# Designing a minibinder for a DUF3291 protein

The target is a DUF3291 domain-containing protein from Streptomonospora litoralis.

Target sequence: MLNRMSDHRLAQLNIAALKAPLDDPALADFVALLDPINALAEASPGFVWRYVDENGADATAARPFGDDLIVNFSLWADRDSLWNFTYRSGHLDLLRRRREWFTRMAAAHQVMWWVPAGRIPTIEEAGERLALLRANGPSPEAFTFTDSYPPPSAPPTTAETGTPETATRAGAGLTPPRPASPSSS

Starting binder sequence: NEEEEDEKILDKMDEIFDKMIEDFEKELKKSGGKNKDEIMDKFDSSLTPYQKLEYAFLQRRARRR

Every structure here is modelled and every effect on binding is a prediction, not a measurement.

## The arginine-rich face of the target

If the starting binder acquires Glu7Trp+Asp18Tyr+Phe57Tyr, which way does binding move? Sharply downward, in the prediction. On the binder's first helix, Glu7 and Asp18 form salt bridges with the target's Arg104 and Arg98, while Phe57 on the second only grazes the target's Ala106. The variant has no dependable pose. Losing the acids is a plausible cause, though these edits cannot be separated.

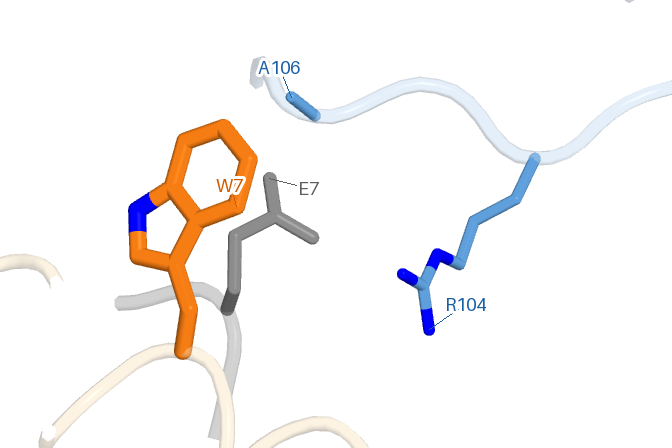
Glu7Trp, overlaid on the earlier pose near target Arg104 and Ala106, with the old side chain gray, the new one orange and target residues blue. These views use one predicted model apiece and draw its polar contacts as dashes; the discussion ignores those that don't recur across predictions.

Is Phe17Tyr+Asp44Pro+Glu54Gln likely to gain or lose affinity? It is predicted to lose a great deal, and no clear pose emerges. The binder's Phe17 had rested against target Tyr87, Leu95 and Arg98, and its Glu54 had hydrogen-bonded to target Thr144. Its Asp44 had engaged target Trp83 and Arg88. Proline there is a natural suspect, since it removes the charge and tends to break helices.

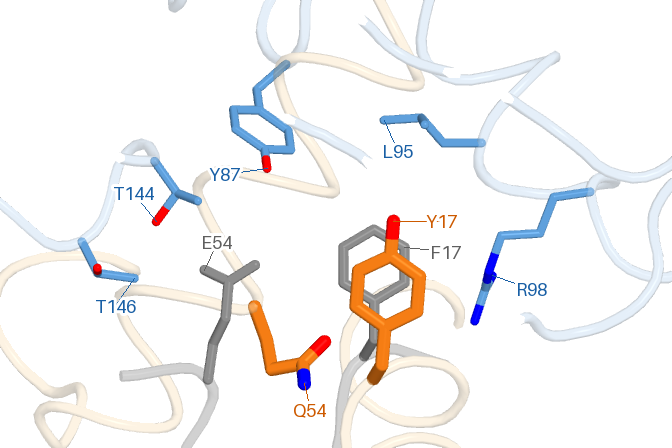
Phe17Tyr and Glu54Gln, overlaid on the earlier pose near target Tyr87, Leu95, Arg98 and Thr144.

Before Asp14Tyr goes on an order sheet, does it hurt binding? Yes, predicted binding suffers badly. Asp14, midway along the binder's first helix, pairs with target Arg99 and Arg104, and with tyrosine the binder finds no reliable placement. This lone edit suggests that a bulky, neutral ring cannot replace a small acid among these positive charges.

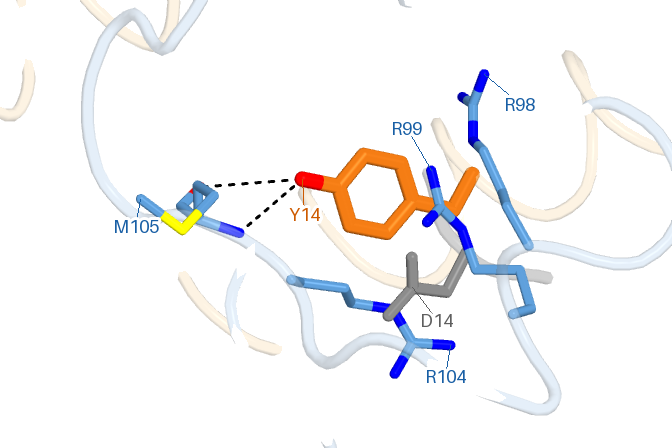
Asp14Tyr beside target Arg98, Arg99 and Arg104.

Would Phe17Tyr+Ile21Phe+Met40Tyr compromise the binder's hold? Unlikely; the modelled hold tightens greatly, and this becomes the best design so far. Where the binder's Ile21 touched target Arg96, Phe21 also reaches Leu92 and Leu95, plausibly covering more hydrophobic surface. Binder Tyr17 keeps only the contact with target Arg98, and Tyr40 lies against target Arg88 as methionine did.

The pose shifts too: binder Gln51 gains a hydrogen bond to target Tyr87, while binder Glu54 loses its bond to Thr144. No single edit can take the credit, but Tyr17, also present in the second round, is evidently acceptable in this company.

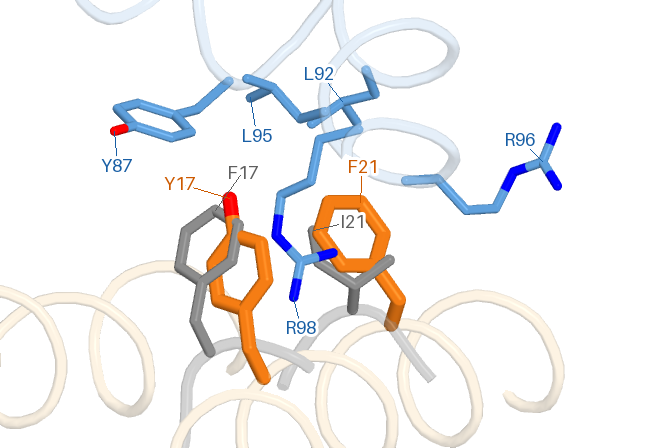
Phe17Tyr and Ile21Phe with target Tyr87, Leu92, Leu95, Arg96 and Arg98.

Does Leu10Ser+Arg61Glu do anything to binding at all? Yes, it is predicted to weaken it greatly. Leu10, on the binder's first helix, leans on target Arg104; serine keeps that contact and adds a hydrogen bond. Near the binder's far end, Arg61 skims target Met105, whereas Glu61 settles against Ala106. These contacts do not explain the loss.

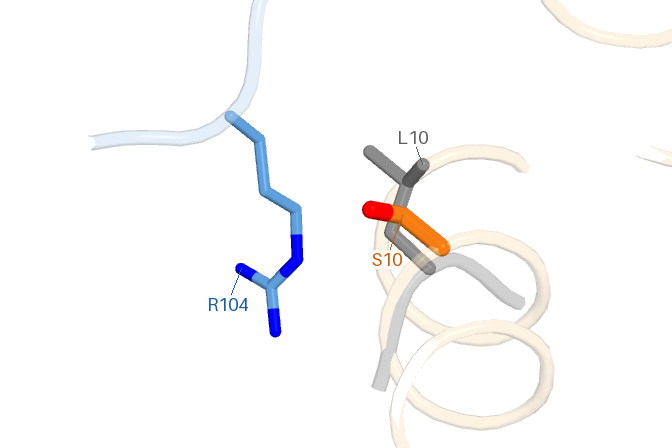
Leu10Ser beside target Arg104.

## The target's loops and neighbouring helices

Suppose the best design so far takes on Glu54Arg: where does binding go? Downward, the prediction says. On the binder's second helix, Glu54 only brushes target His109, and arginine merely brushes His109 and Arg104. New salt bridges elsewhere, from binder Asp18 to target Arg99 and binder Lys52 to target Asp147, do not compensate. Positive charge may be unwelcome so near the target's arginine.

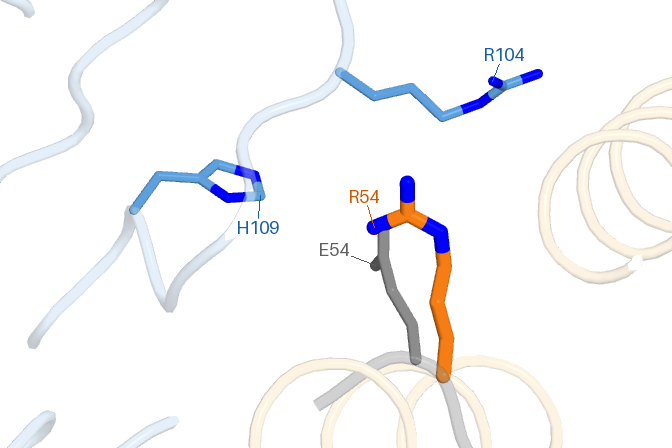
Glu54Arg near target Arg104 and His109.

Should we expect Tyr17Leu+Asp44Glu to gain affinity or lose it? The predicted loss is large, and the pose becomes uncertain. The binder gives up the ring that lay on target Arg98 and lengthens the acid that hydrogen-bonded to target Trp83 and paired with Arg88. Charge is preserved, so shape or reach probably matters at one or both positions.

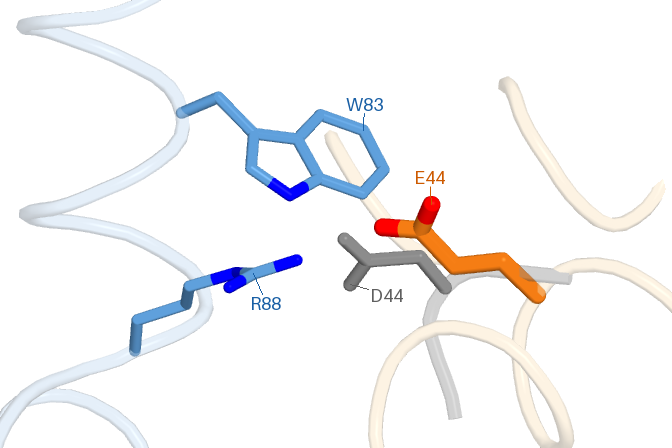
Asp44Glu, overlaid on the earlier pose beside target Trp83 and Arg88.

Would ordering Asp14Tyr+Tyr40Ala+Gln59Ile cost us binding? Yes, heavily in the model, which yields no trustworthy pose. Binder Asp14 by now pairs with target Arg98, Arg99 and Arg104. Alanine cannot cover target Arg88 as Tyr40 does, while binder Gln59 had only grazed target Leu133 and Arg134. Asp14Tyr was damaging alone earlier and may suffice to explain this.

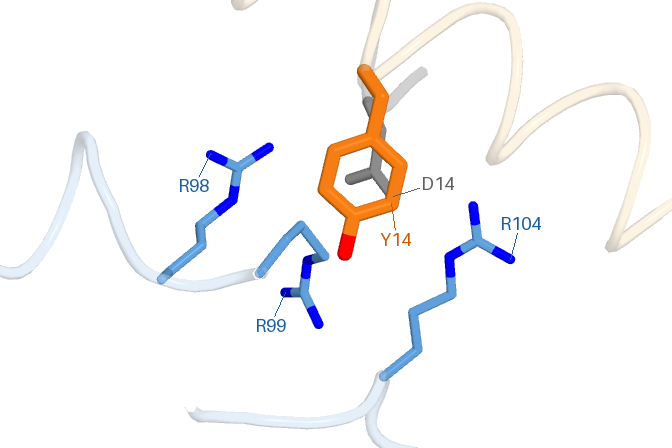
Asp14Tyr, overlaid on the earlier pose among target Arg98, Arg99 and Arg104.

Is Phe24His+Glu54Tyr+Gln59Asn likely to loosen the hold? No, the predicted hold stays about the same, and the edits are not kept. In a shifted pose, binder Tyr54 hydrogen-bonds to target His109, and Asn59 just reaches target Pro138. Meanwhile His24 makes less contact with target Leu92 than phenylalanine did, and binder Phe43 leaves that leucine. Gains and losses may cancel.

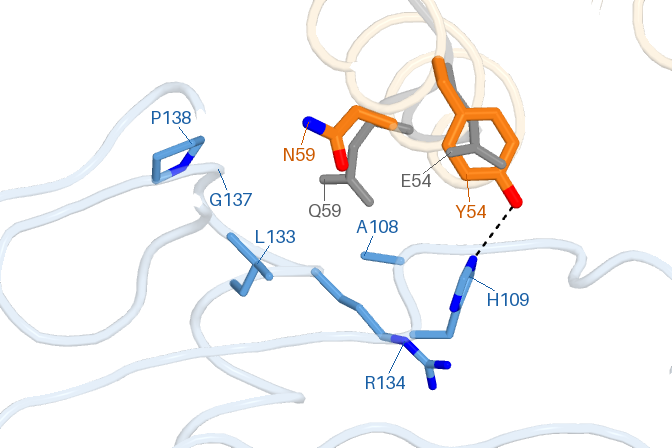
Gln59Asn and Glu54Tyr near target His109, Leu133, Arg134 and Pro138.

## Around the target's Trp83, Tyr87 and His109

Does Leu47Asn make any difference? Yes, it strengthens predicted binding and is carried forward. Leu47, on the binder's second helix, touches target Trp83 and Tyr87, whereas asparagine touches only Tyr87. Binder Gln51 loses contact with target Trp83 and Thr146, and binder Lys52 gains a salt bridge to target Asp147. A smaller, polar residue may let the helix settle differently, though that same bridge accompanied a loss with Glu54Arg.

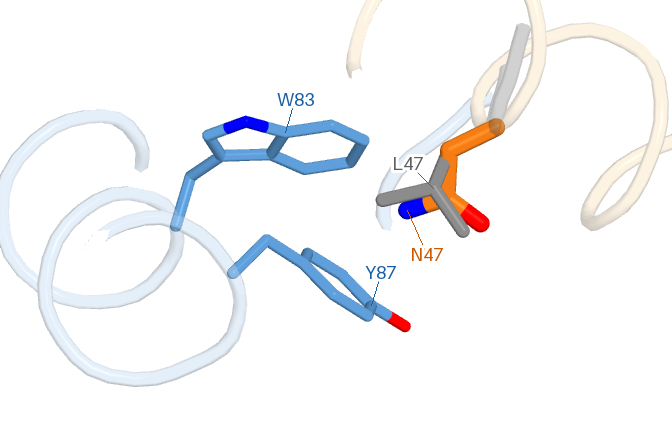
Leu47Asn beside target Trp83 and Tyr87, with the old binder overlaid on the new pose.

With Tyr40Phe+Gln51Arg+Glu54Val added, which direction does binding take? Steeply downward, by prediction, with no settled pose. Binder Tyr40, against target Arg88, loses its hydroxyl. Also replaced are binder Gln51 and Glu54, which in the best design so far hydrogen-bond to target Tyr87 and His109. Arginine may fit poorly at 51, and valine cannot hydrogen-bond through its side chain, but neither is tested alone.

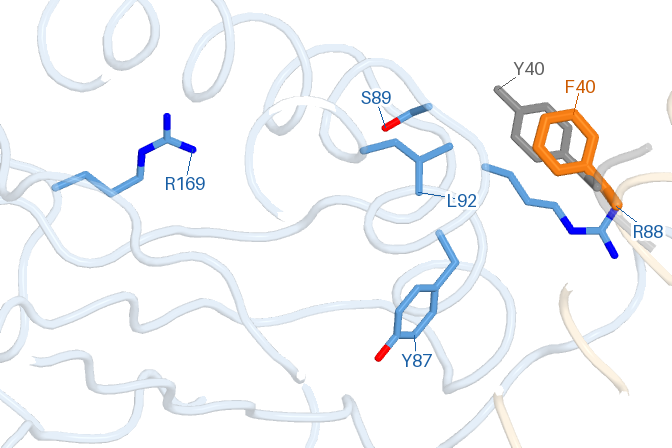
Tyr40Phe near target Tyr87, Arg88 and Leu92.

Will Glu54Phe gain or lose affinity? It is expected to lose a lot. The ring rests on target His109 but cannot keep glutamate's hydrogen bond. Next door, binder Tyr55 comes away from target Leu133 and Pro138, and binder Gln59 loses a hydrogen bond to the backbone of target Arg134. In this design, the ring seems to unsettle its neighbours.

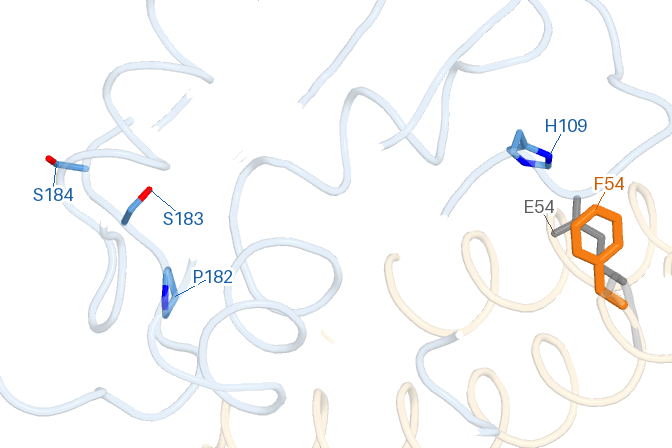
Glu54Phe with target His109 and Pro182.

Before anyone orders Glu25Asp+Gln51Leu, does it harm binding? No, it is predicted to help, and both edits stay. Binder Asp25 keeps glutamate's salt bridge to target Arg96. Leu51 trades glutamine's hydrogen bond with target Tyr87 for snug contact with Trp83, Tyr87 and Thr146. A hydrophobic side chain suits those aromatic rings, making leucine the likelier contributor, although the edits arrive together.

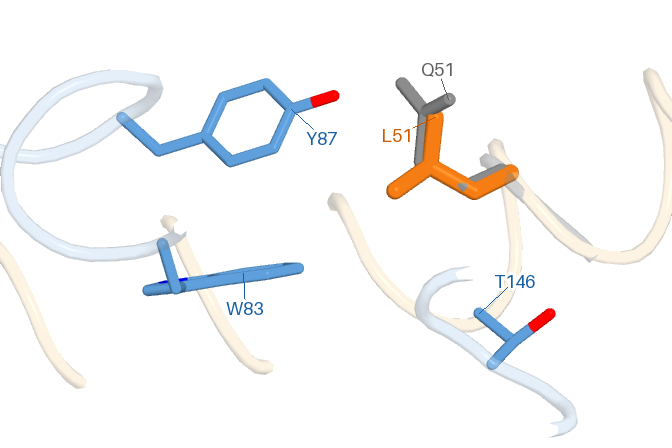
Gln51Leu among target Trp83, Tyr87 and Thr146.

Would Thr48Leu+Glu54Phe weaken the grip? Probably not; predicted binding is about level, and neither edit is adopted. Binder Thr48 hardly reaches target Trp83, while leucine lies against it. Phe54 again trades the His109 hydrogen bond for ring contact, and binder Tyr55 again leaves target Leu133 and Pro138. Leu48 may offset the cost, or the edits kept last round may soften it. The penalty for Phe54 apparently depends on context.

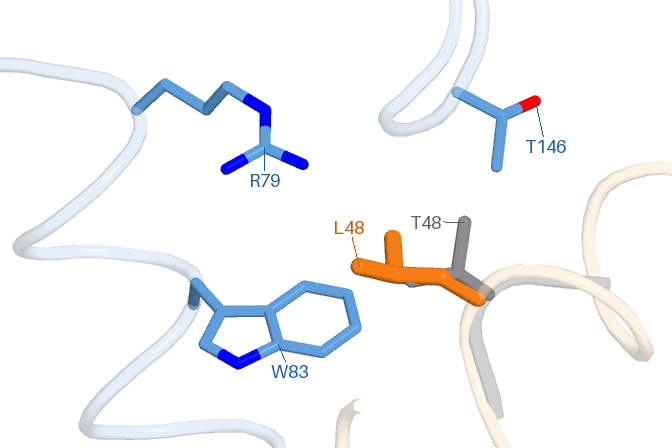
Thr48Leu near target Arg79, Trp83 and Thr146.

## The target's hydrophobic patches

Does Glu7Lys+Phe21Tyr+Phe43Ile affect binding? Yes, it weakens it severely in the model. Binder Lys7 loses the salt bridge to target Arg104, Tyr21 leaves target Leu92, and Ile43 scarcely touches that leucine, which Phe43 had covered. As the pose shifts, binder Tyr17 gains hydrogen bonds to the target backbone, but binder Asp11 parts from target Arg104, and Asp14 and Asp18 from Arg98. Reversed charge and poorer packing could both contribute.

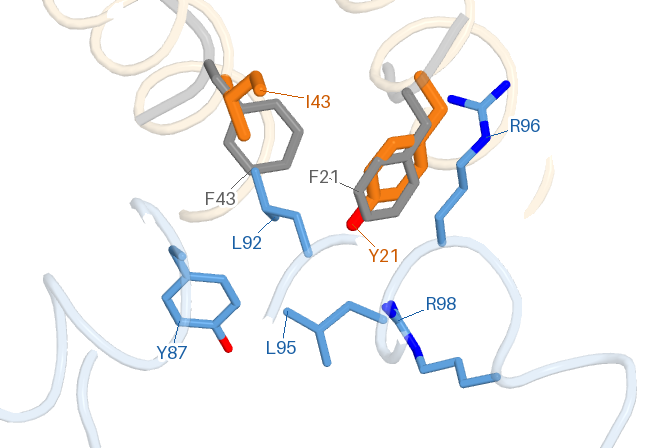
Phe21Tyr and Phe43Ile near target Leu92, Leu95, Arg96 and Arg98.

If the best design so far acquires Tyr55Phe, where does binding move? Probably nowhere; the prediction stays flat, and tyrosine remains. On the binder's second helix, either ring nestles against target Ala108, Leu133, Pro138 and Thr144. The hydroxyl therefore seems dispensable.

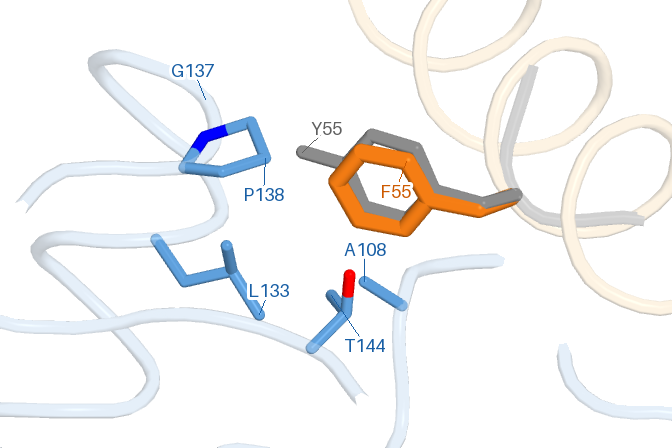
Tyr55Phe among target Ala108, Leu133, Pro138 and Thr144.

## What the target asks of a binder

The best design overall carries Phe17Tyr+Ile21Phe+Glu25Asp+Met40Tyr+Leu47Asn+Gln51Leu and is predicted to bind far better than the start.

Final binder sequence: NEEEEDEKILDKMDEIYDKMFEDFDKELKKSGGKNKDEIYDKFDSSNTPYLKLEYAFLQRRARRR

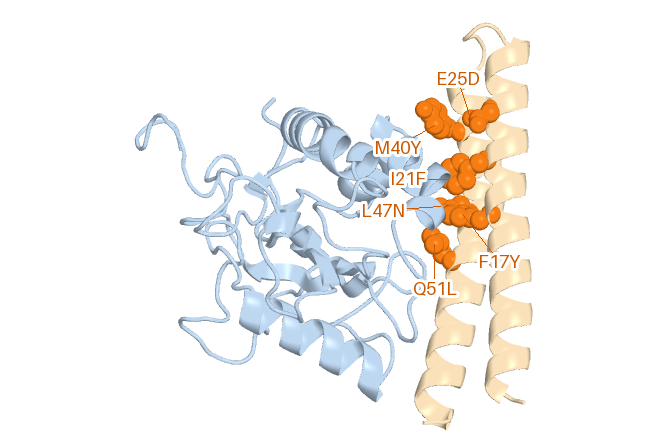
The final complex, with the target pale blue, the binder pale orange and side chains that differ from the start as orange spheres.

The predictions favor acids facing the target's arginines. Binder Glu7, Asp11, Asp14 and Asp18 serve the Arg98 and Arg104 region, Asp25 meets Arg96, and Asp41 and Asp44 meet Arg88. The evidence is most direct for Asp14.

They also favor hydrophobic cover: binder Phe21, Phe24 and Phe43 around target Leu92, Leu51 against target Trp83 and Tyr87, and either tyrosine or phenylalanine at 55 beside target Pro138. Binder Tyr17 and Tyr40 lie along target Arg98 and Arg88, though their contributions are not isolated. More hydrophobicity is not always preferred: asparagine outperforms leucine at binder position 47, and nothing tried at 54 improves on glutamate, which hydrogen-bonds to target His109.

The predictions argue against tyrosine at binder position 14, arginine at 54 and, depending on context, phenylalanine at 54. More tentatively, since these edits come only in groups, they discourage removing the acids at 7 and 18, altering Asp44, or thinning the cover over target Leu92.